Engineer: A leucine on a loop of the target lies among the side chains of our nanobody. The target is the GST N-terminal domain of the yeast transcriptional regulator URE2.

Target sequence: EGYTLFSHRSAPNGFKVAIVLSELGFHYNTIFLDFNLGEHRAPEFVSVNPNARVPALIDHGMDNLSIWESGAILLHLVNKYYKET

Starting nanobody: DVQLVESGGGLVQAGGSLRLSCAASGFTSSDYSLYWGRQAPGKGREWVSGISSNGDNTAYASSVKGRFTISRDNAKNTLYLQMNNLKPEDTALYYCARPGFIIVPGSVTPLYHWGQGTQVTVSS

Predicted complex (target, then binder):
């Protein structure tokens, strides 16, 4: 249950996703990837997002469904929210 | 199994130099960034330096910038730390690390692999 958000420290789109998660009352954790050192290109992150970009989200309540692209993430969260309300 | 084995530590006078090595096995080191960390007596662990998987990018803690140089030889699966102008406050157990995480049911867990460390002691 809950979400994991992959971001980096200066990512406006990751910041927007974190705000929406908080405002909609979802529980989440954030893993910051060091883009200067290339952590976004490591095999374990490429398995989450083959484009090696952030933000990326894992929905633990949906069998660790991975979602990337900030627009797709935000739509997913809004749809989840309305289904729960 | 992932293993990281440090070597090259020792006793050195202030102002001196040491070169640390970290032998990596059990994974393709060129796929990963690698770090050096240290732990001084009675203190928590401190991140010291990092290097990107291909070696093109490096980063340093402010306390060591200009004195330490991280490098790697991917053909040998080996990470290095050249330490110059050593100070007594550099005295610590130095270890290398491979950052990472693992996805398990219901969570994502950081999964760092650490070496046992090599002791560096700088006398004044």

How do they meet?

Analyst: Every structure and binding effect here is computed, not measured. Numbering is sequential along each chain, with no antibody scheme. That leucine, target L37, lies against binder S33, Y35, S52 and A59. Binder Y35 and Y32 hydrogen-bond to target E39 and E44, respectively, while CDR3 covers target strand residues including F6, I31 and I58.

Engineer: Would the G106→H/P110→R design bind less well than the start?

Analyst: No, it is predicted to bind better and becomes the parent. In CDR3, P110 has no lasting contact, whereas R110 lies against target I31 and forms a salt bridge with E39. Position 106 only grazes the target either way, so the long, positive arginine is the likelier contributor.

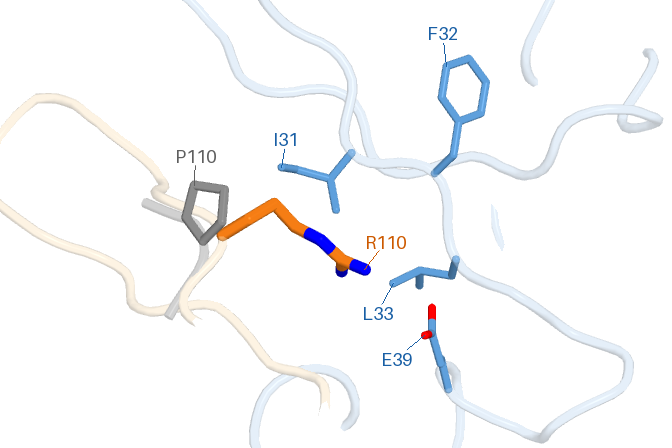
P110→R beside target I31, F32, L33 and E39, with the old side chain gray, the new one orange and target residues blue. The close-ups each come from a single predicted structure, whose polar contacts are dashed; only those that persist from model to model count as bonds in the text.

Engineer: What's the verdict on S33→P/N57→R/P99→F?

Analyst: Neutral. Predicted binding is about unchanged, so the parent stays. In CDR1, P33 adds target E39 to its L37 contact. R57 in CDR2 meets target N36, and F99 in CDR3 extends from target E39 to L33 and A42. However, binder R110 loses its salt bridge and I31 contact, so gains and losses may cancel.

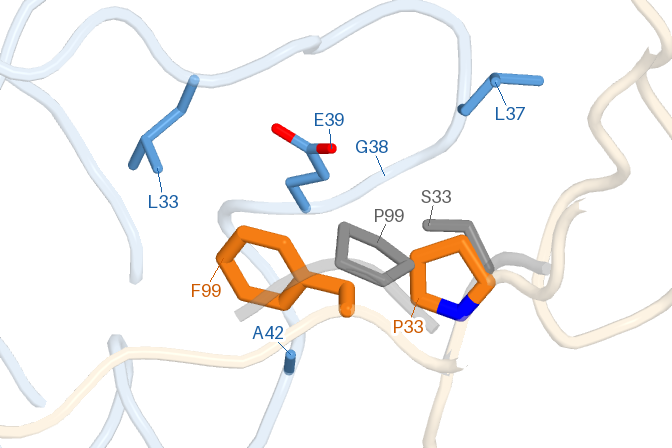
P99→F and S33→P with target L33, L37, E39 and A42.

Engineer: Give me a call on Y35→K/I51→G/F101→N: keep, cut, or indifferent?

Analyst: Cut; modelled binding worsens greatly, and the pose changes. Position 35 leaves target L37 and E39 for L65 and S66. F101 in CDR3 covers target F6, E44, F45 and V48, but polar N101 holds nothing steadily. Losing both rings plausibly unseats the binder, though glycine at 51 could also loosen CDR2.

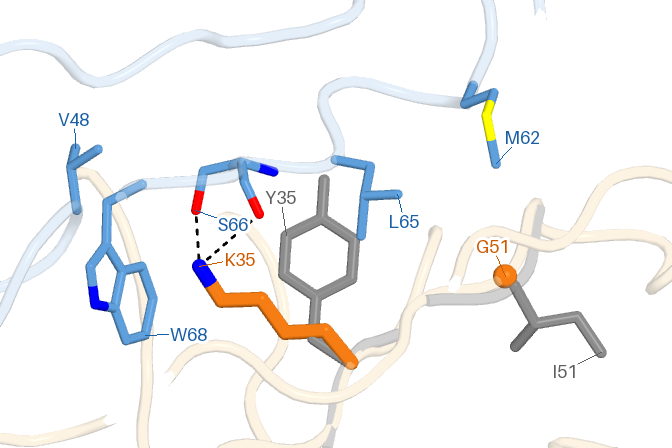
Y35→K and I51→G with target M62, L65 and S66, the old binder laid onto the new pose.

Engineer: Weaker or stronger: the binder with G100→A/H106→G/S107→Y?

Analyst: Much weaker, by prediction. Contacts at these CDR3 positions hardly change, and Y107 keeps the backbone hydrogen bond to target H60. Elsewhere, binder Y32 loses its hold on target E44, and binder P99 leaves E39. An altered loop shape might be responsible, but the mutated residues' own contacts don't explain it.

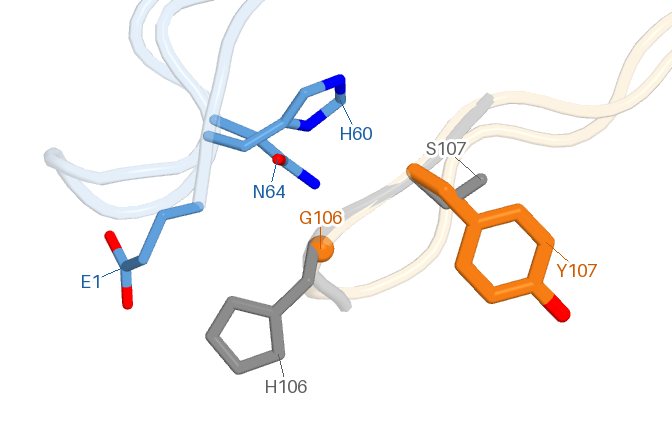
H106→G and S107→Y with target E1, H60 and N64.

Engineer: Tell me plainly whether H106→G/S107→Y/V108→L helps or harms binding.

Analyst: It harms predicted binding severely, and no reliable pose emerges. In the parent, V108 sits on target T4, F6 and I31, where a longer leucine may not fit. The other two mutations also appear in the previous design, so leucine can't be singled out.

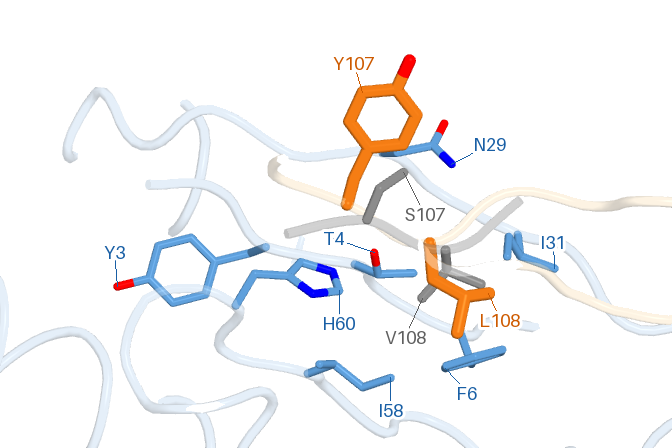
V108→L and S107→Y with target T4, F6, I31 and H60.

Engineer: If we make S33→P/F101→L/V104→T, do we lose affinity?

Analyst: No, we gain a little predicted affinity, and this becomes the parent. P33 again touches both target L37 and E39, and its ring may steady CDR1. The smaller L101 retains only target E44, while T104 preserves a backbone hydrogen bond to target N64. No mutation is isolated, so the credit is uncertain.

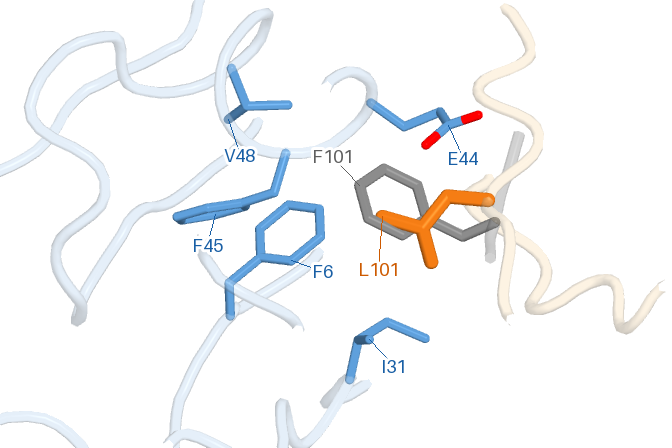
F101→L with target F6, E44, F45 and V48.

Engineer: Would T58→F/T104→Q/R110→M bind less well than this parent?

Analyst: Yes, less well in the model. R110 touches target I31, hydrogen-bonds to the F32 backbone and pairs with E39, whereas uncharged methionine merely brushes that patch. Position 58 in CDR2 stays marginal and Q104 keeps the backbone bond, so losing arginine is the likeliest cause.

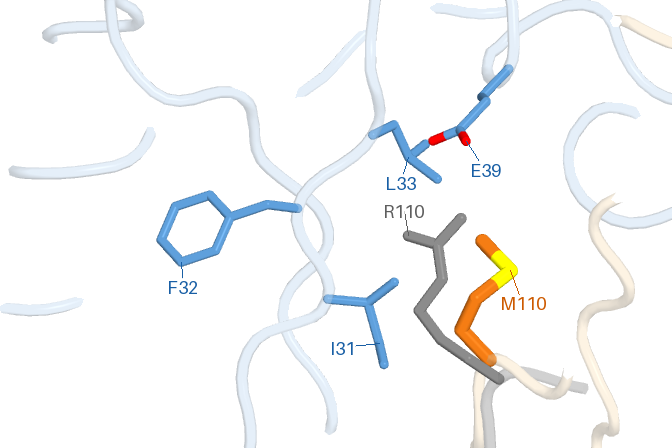
R110→M with target I31, F32, L33 and E39.

Engineer: What's the verdict on S52→V?

Analyst: Unfavourable, with weaker predicted binding. Either side chain at this CDR2 position rests against target L37, but with valine, binder N57 loses target N36. The branched side chain may crowd a spot that suits serine, even beside a hydrophobic leucine.

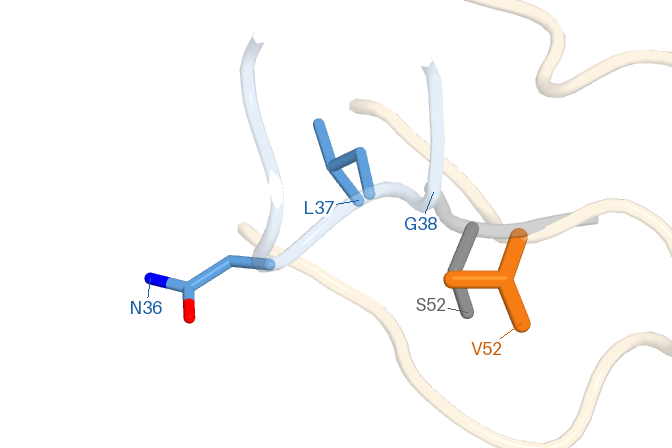
S52→V with target N36, L37 and G38.

Engineer: Your call on S107→G: keep, cut, or indifferent?

Analyst: Indifferent; computed binding is flat, and the parent stays. Here both serine and glycine only skim target T4 and H60, suggesting the hydroxyl adds little. Binder N57 and V108 lose target N36 and I31, respectively, at no evident cost.

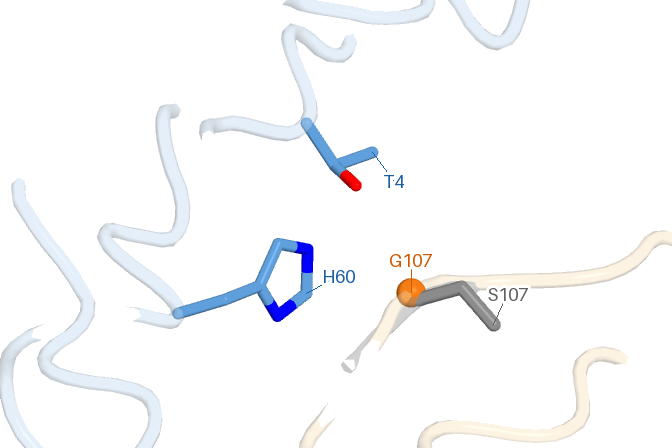
S107→G with target T4 and H60.

Engineer: Weaker or stronger with N57→G/I103→F/P105→Q?

Analyst: Neither, by prediction, so none carries forward. In CDR3, F103 settles against target V48 and I58, which the parent's isoleucine only grazes. G57 gives up the contact with target N36, and Q105 stays peripheral. These changes may offset one another or simply matter little.

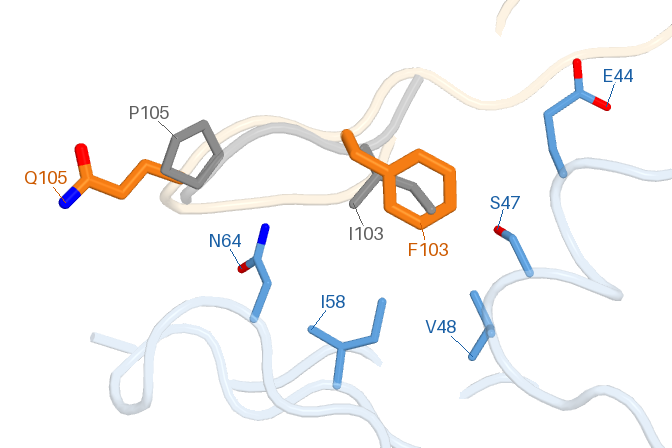
I103→F and P105→Q with target V48, I58 and N64.

Engineer: Plainly, does Y32→M/N57→Y help or harm?

Analyst: It harms modelled binding. Y32 in CDR1 lies along target helix residues A42, P43 and E44 and hydrogen-bonds to E44, but methionine keeps only P43. Y57 adds target L37 while binder Y35 loses it. The missing ring and hydroxyl at 32 are a plausible cause, though the shift around L37 may contribute.

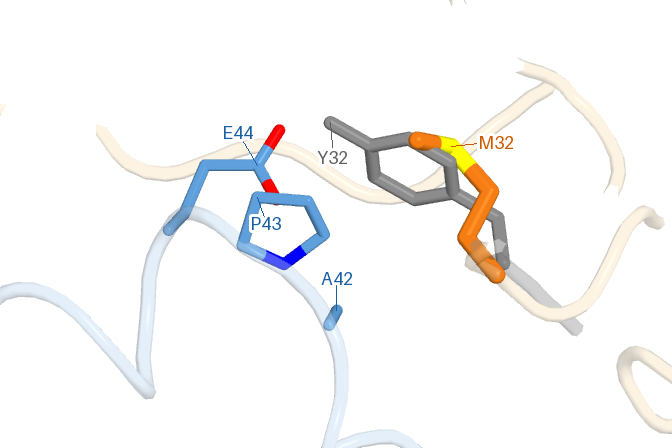
Y32→M with target A42, P43 and E44.

Engineer: If we make N57→L/V108→L, do we lose affinity?

Analyst: Yes, predicted affinity falls sharply. The parent's N57 touches target N36, and its V108 covers T4, F6 and I31, but the new pose is too uncertain to read. Both designs with L108 fare badly, which suggests a tight fit there, although neither tests it alone.

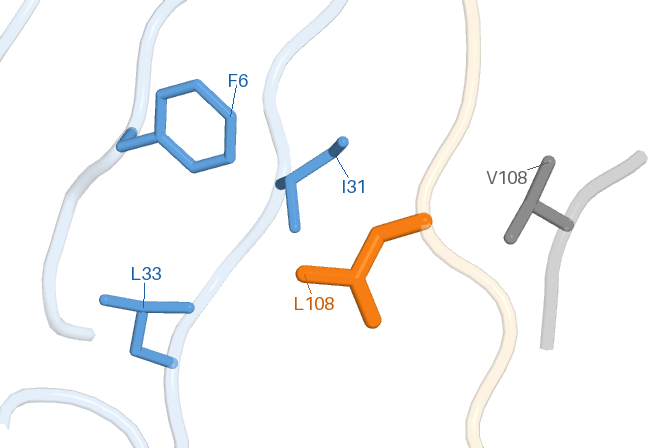
V108→L with target F6, I31 and L33, the old binder laid onto the new pose.

Engineer: Would I51→W/N57→L/P105→N bind less well than the parent?

Analyst: Yes, it is expected to bind far less well. L57 still meets target N36, and positions 51 and 105 remain marginal. Binder S53 gains hydrogen bonds to target L37, G38 and R41, yet target E39 loses its contact with binder P33 and its bond to Y35. Bulky tryptophan may reshape CDR2, but L57, shared with the previous design, is also suspect.

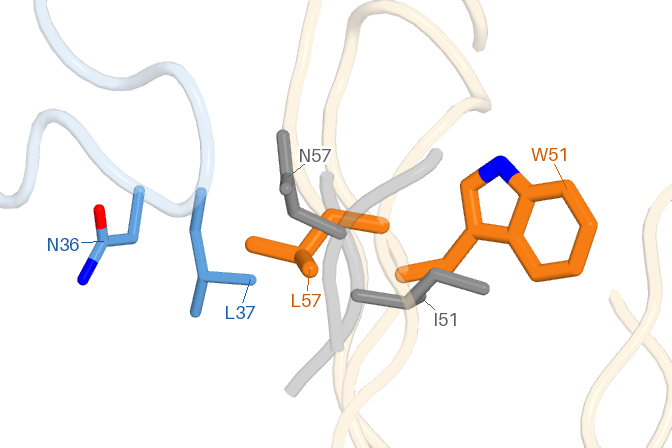
N57→L and I51→W with target N36 and L37.

Engineer: What's the verdict on P99→F alone?

Analyst: Favourable: predicted binding improves, and the mutation is kept. Proline scarcely reaches target E39, whereas phenylalanine covers L33, E39 and A42, apparently filling spare room. Binder L101 also gains target F6 and F45. R110 loses its bond to the target F32 backbone but keeps the E39 salt bridge. The earlier F99 design lacks that bridge, which may explain its neutral result.

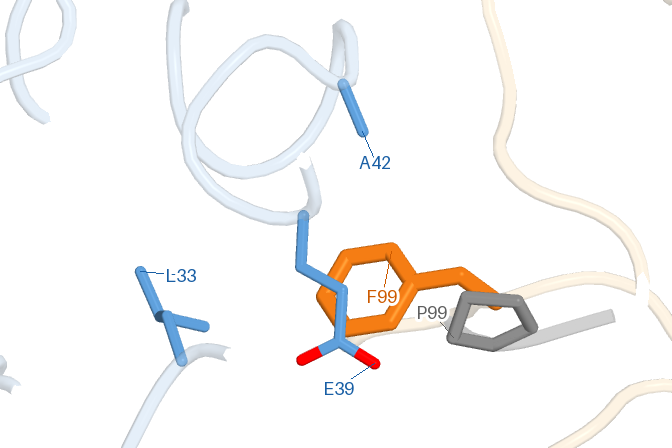
P99→F with target L33, E39 and A42.

Engineer: Which design is best overall?

Analyst: That one, carrying S33→P/P99→F/F101→L/V104→T/G106→H/P110→R. It is predicted to bind far better than the start, with moderate confidence in the interface.

Final sequence: DVQLVESGGGLVQAGGSLRLSCAASGFTSSDYPLYWGRQAPGKGREWVSGISSNGDNTAYASSVKGRFTISRDNAKNTLYLQMNNLKPEDTALYYCARFGLIITPHSVTRLYHWGQGTQVTVSS

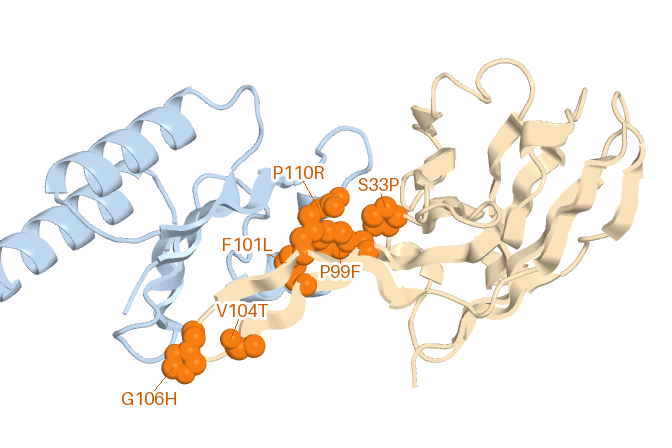
The whole final complex, target pale blue and binder pale orange, with side chains that differ from the start as orange spheres.

Engineer: So what does this target want from a binder?

Analyst: The predictions favor partners for its two helix glutamates: binder R110 and Y35 for target E39, and binder Y32 and R98 for target E44. They also favor fitted hydrophobic packing, with phenylalanine at 99 against target L33 and A42, leucine or phenylalanine at 101 over F6 and F45, and compact valine at 108 on the strands. Beside target L37, they favor small residues: serine at 52 and perhaps proline at 33. Binder 104 bonds through its backbone, so its side chain seems less important.

They disfavor valine at 52. With less certainty, because those mutations come in groups, they also disfavor losing the charge at 110, replacing tyrosine at 32 or 35, asparagine at 101, leucine at 57 or 108, glycine or tryptophan at 51, and H106→G/S107→Y.